# Designing a minibinder for the zinc uptake regulation protein

The target is the zinc uptake regulation protein from Alphaproteobacteria.

Target sequence: MRSIKFETLLNYCVKSQKSLTPTRLMVYRTLDKNNKPISAYDIRNDINLHNKKDINISTIYRVLEFWIKLGLVHKISSLNKFLLCLEPKEKHIHMLNFCTKCEKVIETCNKVMGLNFTKVSLKLKFSVNTEKSIEIPVLCSDCK

Starting binder: NDEEYEELMERLFERFENIDISNLSPKSRDKLKKLKVKFLKLFMEILENNKKFNPETREEFQEMMEEFREFKIEVYN

Here is the predicted structure of the unmutated complex.
């Protein structure tokens, strides 16, 4: 159980001048109880089934965008699926190593992988978009 | 029971959000904000406990409801 405490979630929202809502908490909780990436449709279905709701998919995407902007959720674009960020306070570029067979994810950063974008960015006059993650397809040890 | 509790909490949150704060004193606005935080904390605890409530959560809910009752008396007198 590596769920973030309520006070920690509240602190992220206060720092960004944003509000928590029950729907934002329900989406967060659905992500927290899953150890693999999950689609927006499966998030909606889980919430609607377990809370007797009729939340539409557009609401789920708006809530996911809210959490992504706070740096607490990652989107894996190649899977069109979402998961909680394990190291939300890191100022590094997040790297998502996902198993193509079972979709297990190992989150790393550019420093652990030996990639230094700061010097190159200054030299080439571009900025790294830290709101995005680098996706790396892998085979985990259980799927080799 | 637990389903009725969730439905009640959703209705309570809607009531908090529908309170017109434009005419509230700074003290009353702060009190309402603290009530909303207590509500969201209880809601998350219920979600974390797989929607089971325990005696401690029930006591916290009753305390929050009394604070809200006192807030309404203060604002609408």
């Amino acid at each position: 159980m590596r769920s973030i405490k309520f006070e920690t979630l509240l602190n992220y929202c206060v720092k960004s001048q944003k509000s928590l809502t029950p729907t934002r908490l329900m989406v967060y909780r659905t992500l927290d109880k899953n150890n693999k990436p999950i689609s927006a449709y499966d998030i909606r279905n889980d919430i609607n089934l377990h809370n007797k709701k009729d939340i539409n998919i557009s609401t789920i995407y708006r809530v996911l965008e809210f959490w992504i902007k706070l740096g607490l959720v990652h989107k894996i674009s190649s899977l069109n699926k979402f998961l909680l960020c394990l190291e939300p306070k890191e100022k590094h570029i997040h790297m998502l190593n996902f198993c193509t067979k079972c979709e297990k994810v190992i989150e790393t950063c550019n420093k652990v992988m030996g990639l230094n974008f700061t010097k190159v960015s200054l030299k080439l006059k571009f900025s790294v978009n830290t709101e995005k993650s680098i996706e790396i397809p892998v085979l985990c040890s259980d799927c080799k | 029971n637990d389903e009725e509790y969730e439905e009640l909490m959703e209705r309570l949150f809607e009531r908090f959000e529908n309170i017109d704060i434009s005419n509230l004193s700074p003290k009353s606005r702060d009190k309402l904000k603290k009530l909303k935080v207590k509500f969201l904390k209880l809601f998350m605890e219920i979600l974390e406990n797989n929607k089971k409530f325990n005696p401690e959560t029930r006591e916290e809910f009753q305390e929050m409801m009394e604070e809200f009752r006192e807030f309404k008396i203060e604002v609408y007198n």

All structures and binding effects described here are computed predictions, not measurements.

## Round 1

Is binding gained or reduced with F13E/L40F? Reduced, according to the prediction, so the starting design remains the baseline.

In that design, binder Phe13 on helix 1 rests against target Pro22, and binder Leu40 on helix 2 sits among target Phe6, Leu20, Thr21, Pro22 and Leu25. The variant cannot be placed reliably on the target. A charge beside the proline or a bulkier group in this mostly nonpolar patch could be responsible.

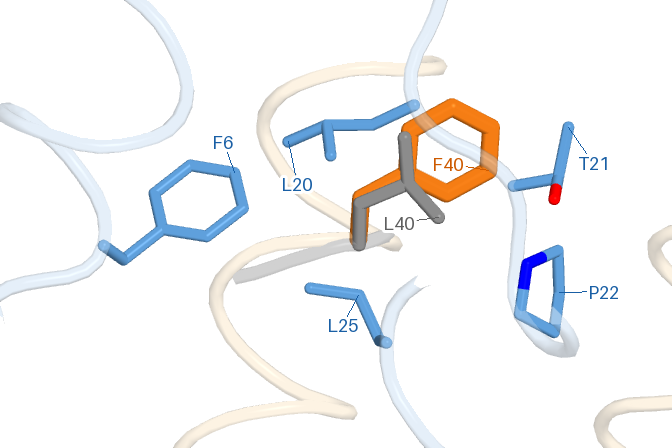
L40F with the variant laid onto the earlier pose, showing the old side chain in gray, the new one in orange, and target Phe6, Leu20, Pro22 and Leu25 in blue. Throughout, dashed lines are the polar contacts of just the one model drawn; some don't hold up in repeat predictions, and the text doesn't count them.

## Round 2

How is E48F/K51R expected to bind relative to the baseline? Likely better, and both swaps are carried forward.

Binder Glu48 only grazes target Ser3 and Arg29, whereas Phe48 lies against target Tyr28, Arg29 and Asp32. In the binder's loop, Lys51 hydrogen-bonds to the backbone of target His50; Arg51 instead leans on that histidine, near the like charge of target Lys33. The added aromatic packing may outweigh that repulsion, though neither swap is tested alone.

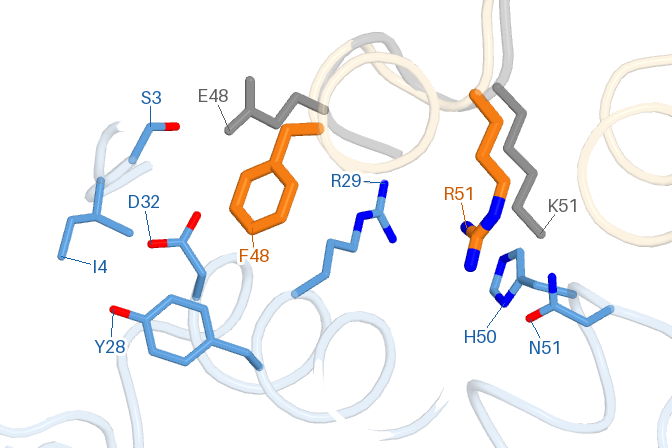
E48F/K51R beside target Tyr28, Arg29, Asp32 and His50.

## Round 3

Is the binder improved by E3R/F43A? It appears not; predicted binding worsens sharply, and the baseline stands.

Binder Glu3 forms a salt bridge with target Lys52, and binder Phe43 covers target Pro22, Leu25 and Met26. No convincing complex emerges for the variant. Arginine would turn an attraction into a repulsion, while alanine would leave nonpolar surface uncovered, so both may contribute.

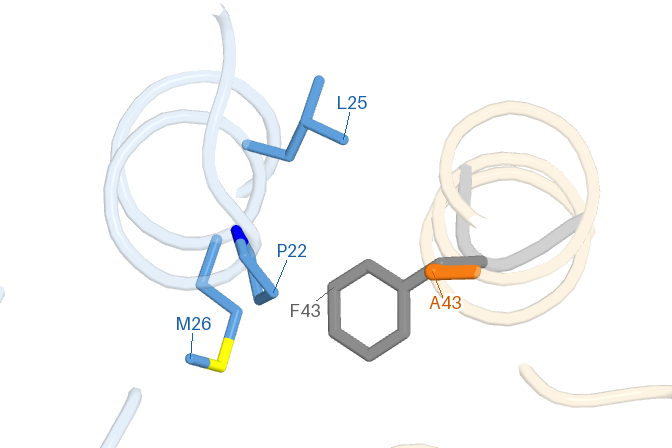
F43A overlaid on the earlier pose, with target Pro22, Leu25 and Met26.

## Round 4

Does K41R damage binding, help it or leave it alone? Predicted binding is about the same, and the baseline keeps Lys41.

Both side chains lie against target Phe6, but only the lysine forms a salt bridge with target Glu7 here. This suggests that the bridge adds little in this setting.

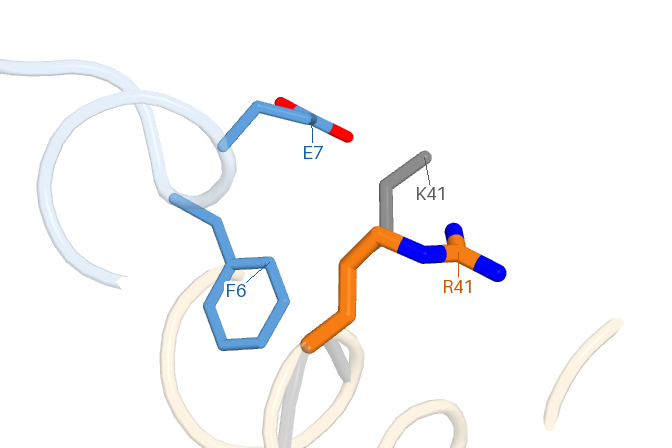
K41R next to target Phe6 and Glu7.

## Round 5

Does binding rise after E10F? No, it is predicted to fall, and the swap is set aside.

Binder Glu10 touches target Met26 and pairs with target Lys53. Phe10 gives up that salt bridge and contacts target Leu25 and Met26, and the binder shifts. Its Glu6 gains a bridge to target Arg29, and its Phe13 reaches target Thr21 and Leu25. However, binder Val37 and Leu40 both leave target Phe6, and Leu40 also leaves target Thr21. The new contacts apparently do not repay these losses.

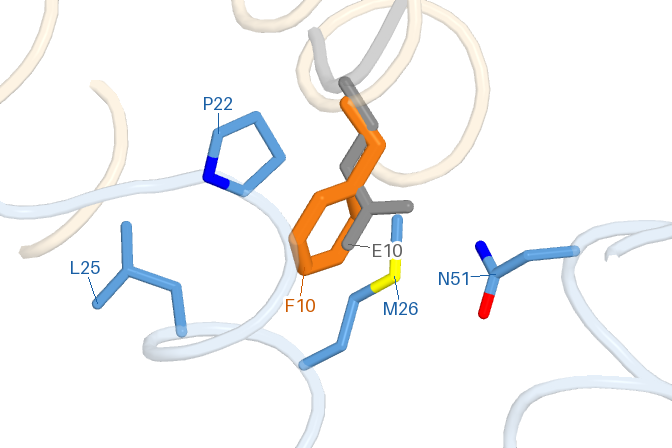
E10F near target Pro22, Leu25 and Met26, with the old binder laid onto the new pose.

## Round 6

Is there any binding benefit from E6P/L40F/M44I/L47Y? None; the set is a predicted liability and is dropped.

Binder Pro6 loses the hydrogen bond that Glu6 makes to target Asn51, and proline tends to disturb helices. Binder Phe40 gains target Leu10 but loses Thr21 and Pro22. Binder Ile44 keeps target Phe6 and Leu25 while trading Ile4 and Leu9 for Arg29. Binder Tyr47 touches target Met26 and Asn51, giving up the leucine's contact with Leu25 and its backbone hydrogen bond to Arg29.

The pose also moves: binder Phe13 gains packing, but binder Lys41 parts from target Glu7, and binder Phe48 from target Tyr28 and Asp32. No single swap can be blamed.

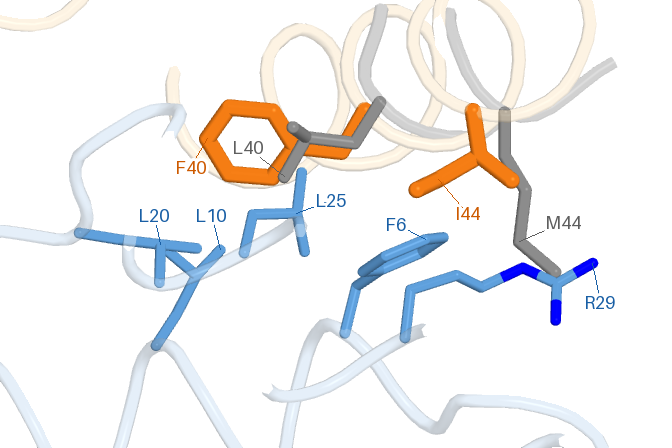
L40F/M44I among target Phe6, Leu10, Leu20, Leu25 and Arg29, with the old binder laid onto the new pose.

## Round 7

Is binding gained or reduced with E6Q/E10Y/F13Y/F43W? Greatly reduced, the prediction says, so the baseline is unchanged.

Binder Glu6 and Glu10 make polar contacts with target Asn51 and Lys53, respectively, and binder Phe13 and Phe43 both meet target Pro22. The variant's position is uncertain. Removing the negative charges may cost attraction, and the larger, more polar rings may fit poorly around the proline.

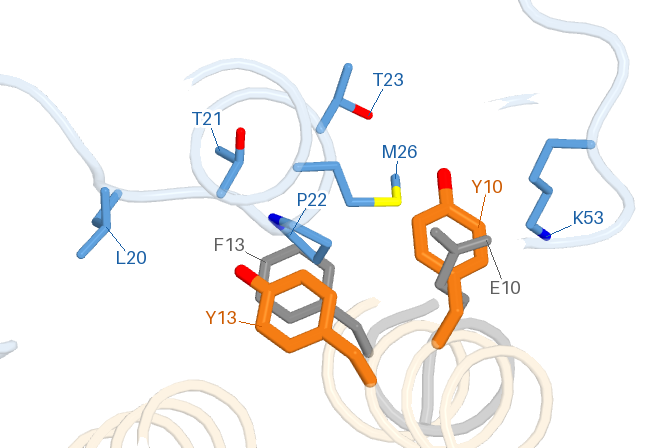
E10Y/F13Y with target Pro22, Thr23, Met26 and Lys53.

## Round 8

What binding outcome is expected from R51N? A likely improvement, which makes this variant the baseline.

Binder Arg51 rests on target His50 but sits close to target Lys33. The shorter, neutral asparagine only brushes the target's His50 and Asn51. Since it makes so little contact, relief of charge repulsion is a plausible explanation.

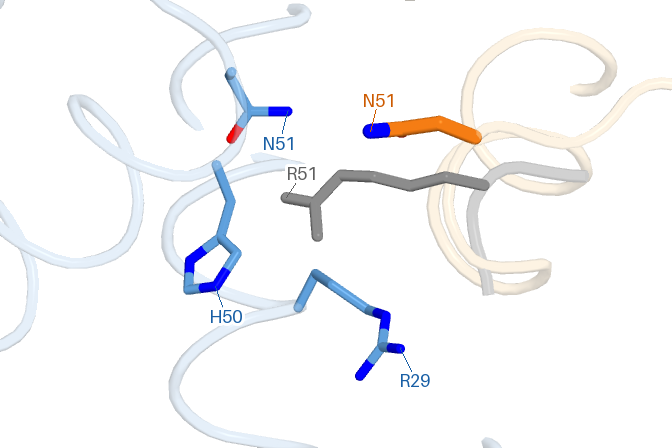
R51N near the target's Arg29, His50 and Asn51.

## Round 9

Is the binder improved by E10F/M44Q? It appears not; modelled binding is far worse, and neither swap is kept.

Binder Glu10 touches target Pro22 and bridges to Lys53, while binder Met44 nestles among target Ile4, Phe6, Leu9 and Leu25. The variant has no dependable binding pose. E10F alone is unfavorable in round 5, and a neutral polar amide in the methionine's greasy site may add to the cost.

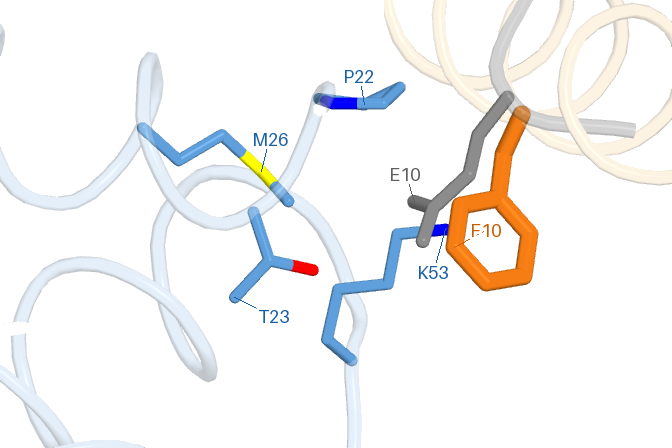
E10F overlaid on the earlier pose, with target Pro22, Thr23, Met26 and Lys53.

## Round 10

Does K41R/F43I damage binding or spare it? Predicted binding suffers badly, and the baseline stays.

Binder Lys41 contacts target Phe6 and Glu7, and binder Phe43 spans target Pro22, Leu25 and Met26; the variant yields no trustworthy contacts to compare. Because K41R alone is about neutral in round 4, suspicion falls on F43I. A smaller, branched side chain may be unable to replace the flat ring, despite being hydrophobic.

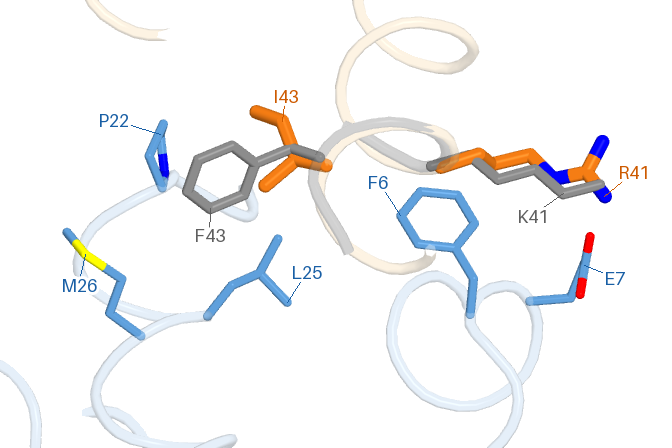
K41R/F43I overlaid on the earlier pose, with target Phe6, Glu7, Pro22, Leu25 and Met26.

## Round 11

Does binding rise after V37W/L40R? No, it is computed to fall steeply, and both swaps are discarded.

Binder Val37 and Leu40 share target Phe6, with Leu40 also reaching target Leu20, Thr21 and Pro22. The variant finds no clear placement. Tryptophan may crowd this patch, and arginine would bring a charge into largely nonpolar surroundings.

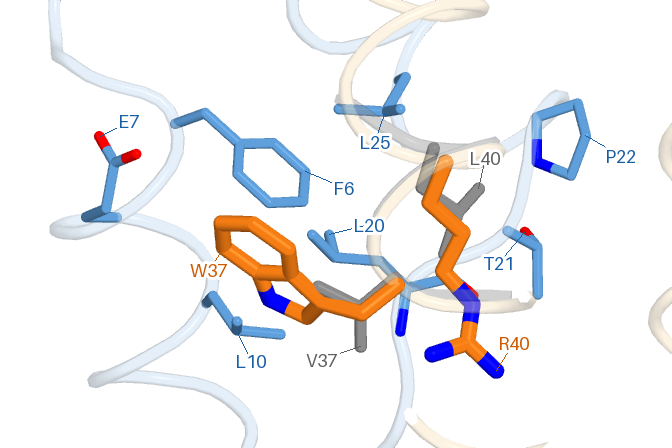
V37W/L40R overlaid on the earlier pose, with target Phe6, Leu10, Leu20 and Pro22.

## Round 12

Is there any binding benefit from F39N/F43E/F48Y/N50R? None; the prediction shows a large penalty, so the baseline holds.

Binder Phe39 skims target Pro22, and binder Phe43 covers target Pro22, Leu25 and Met26. Binder Phe48 lies on target Tyr28, Arg29 and Asp32, while binder Asn50 hydrogen-bonds to that arginine. The variant's arrangement is unresolved. Glutamate facing the hydrophobic patch is a plausible culprit, but the other swaps cannot be excluded.

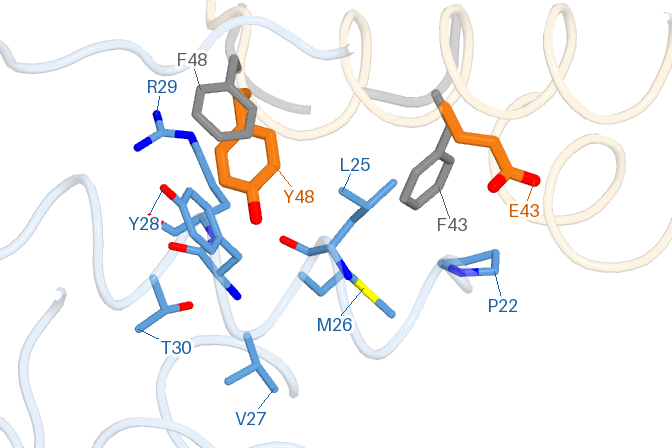
F43E/F48Y overlaid on the earlier pose, with target Pro22, Leu25, Met26, Tyr28 and Arg29.

## Round 13

Is binding gained or reduced with E10Q/M44G? It is predicted to be much reduced, and the pair is left behind.

Glutamine cannot reproduce binder Glu10's salt bridge to target Lys53. Glycine removes the side chain that meets target Ile4, Phe6, Leu9 and Leu25, and may loosen binder helix 2. With no reliable complex for the variant, these explanations remain inferences.

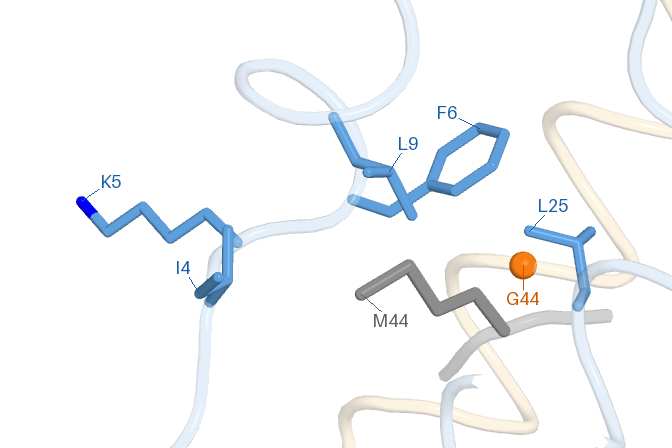
M44G beside target Ile4, Phe6, Leu9 and Leu25.

## Round 14

How is K36M/M44D expected to bind relative to the baseline? Likely better, and both swaps are adopted.

Neither Lys36 nor Met36 of the binder makes a consistent target contact here. Binder Asp44 loses the methionine's contacts with target Ile4 and Leu9, keeps Phe6 and Leu25, and forms salt bridges with target Arg2 and Arg29. Isoleucine, glutamine and glycine cannot offer that pairing, which may explain the difference, although M44D is not tested alone.

The binder also shifts. Its Phe13 gains target Met26 and Lys53, and its Glu17 hydrogen-bonds to the backbone of target Thr23. Binder Glu6, Val37 and Leu40 lose target Asn51, Phe6 and Thr21, respectively.

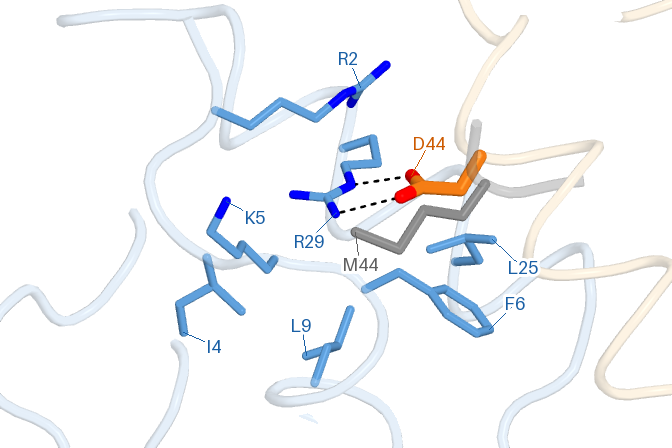
M44D with target Arg2, Phe6, Leu25 and Arg29.

## Round 15

Is the binder improved by F13D? It appears not; expected binding drops sharply, so Phe13 stays.

The binder's ring lies against target Pro22, Met26 and Lys53, and with aspartate no credible pose is found. This single swap suggests that nonpolar coverage matters here more than a possible charge pair with the lysine, consistent with round 1.

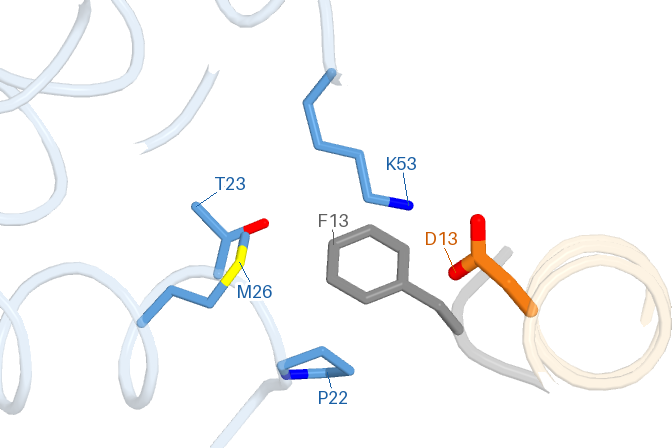
F13D overlaid on the earlier pose, with target Pro22, Thr23, Met26 and Lys53.

## Round 16

Does E10F/E14D/E17D/K41R damage binding or spare it? Predicted binding improves, and the whole set is kept.

Binder Phe10 trades the glutamate's salt bridge for packing against target Asn51 and Lys53. Binder Asp14 takes over the bridge to Lys53, where Glu14 has no lasting contact. Binder Asp17 retains Glu17's packing and hydrogen bonds with target Thr23 and adds Pro22. Binder Arg41 keeps target Phe6 and Glu7, while binder Leu47 loses packing against target Met26 and Arg29.

The relocated salt bridge may explain why Phe10 is accommodated here, unlike in rounds 5 and 9, but the gain belongs to the combination.

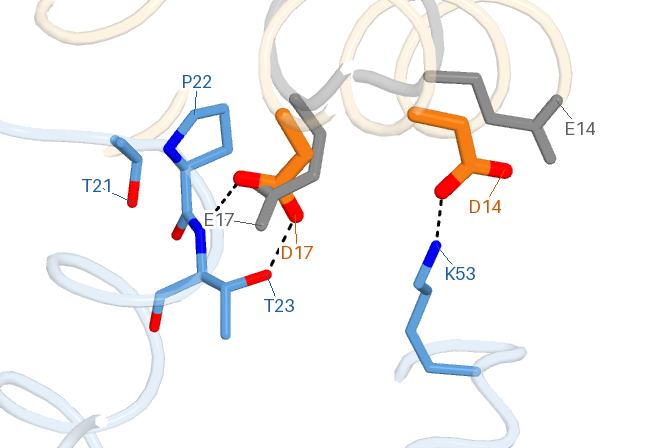
E14D/E17D with target Thr21, Pro22, Thr23 and Lys53.

## What the target wants from a binder

The round 16 design is the best overall and is predicted to bind far better than the start. It carries E10F/E14D/E17D/K36M/K41R/M44D/E48F/K51N.

Final binder: NDEEYEELMFRLFDRFDNIDISNLSPKSRDKLKKLMVKFLRLFDEILFNNNKFNPETREEFQEMMEEFREFKIEVYN

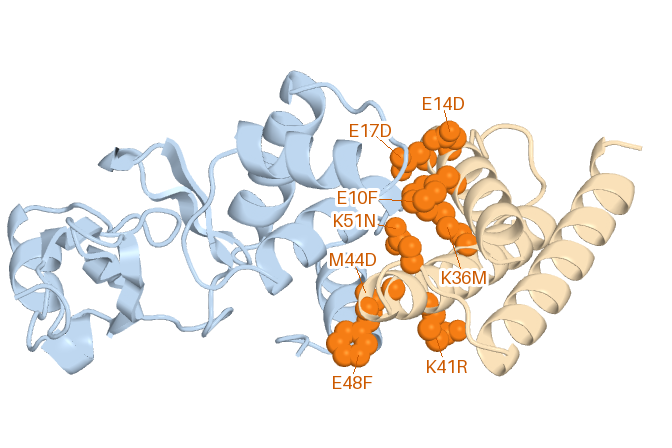
The final complex, with the target in pale blue, the binder in pale orange and side chains that differ from the start as orange spheres.

The predictions favor a hydrophobic center: binder Phe13 over target Pro22 and Met26, binder Leu40 among target Phe6, Leu20, Pro22 and Leu25, and binder Phe43 against target Met26. The evidence is cleanest for Phe13, since the others change only in combinations.

Around that center, they favor acidic side chains with specific partners. Binder Asp44 pairs with target Arg2 and Arg29, binder Asp14 pairs with target Lys53, and binder Asp17 hydrogen-bonds to target Thr23. The favored designs also carry a small neutral residue at binder position 51 and phenylalanine at 48, which ends up against target Met1 and Arg2. Binder position 41 accepts lysine or arginine.

The predictions disfavor designs that put charge at binder positions 13, 40 or 43, resize Leu40 or Phe43, place arginine at binder position 51, or remove binder Glu10 without supplying another acidic partner for target Lys53.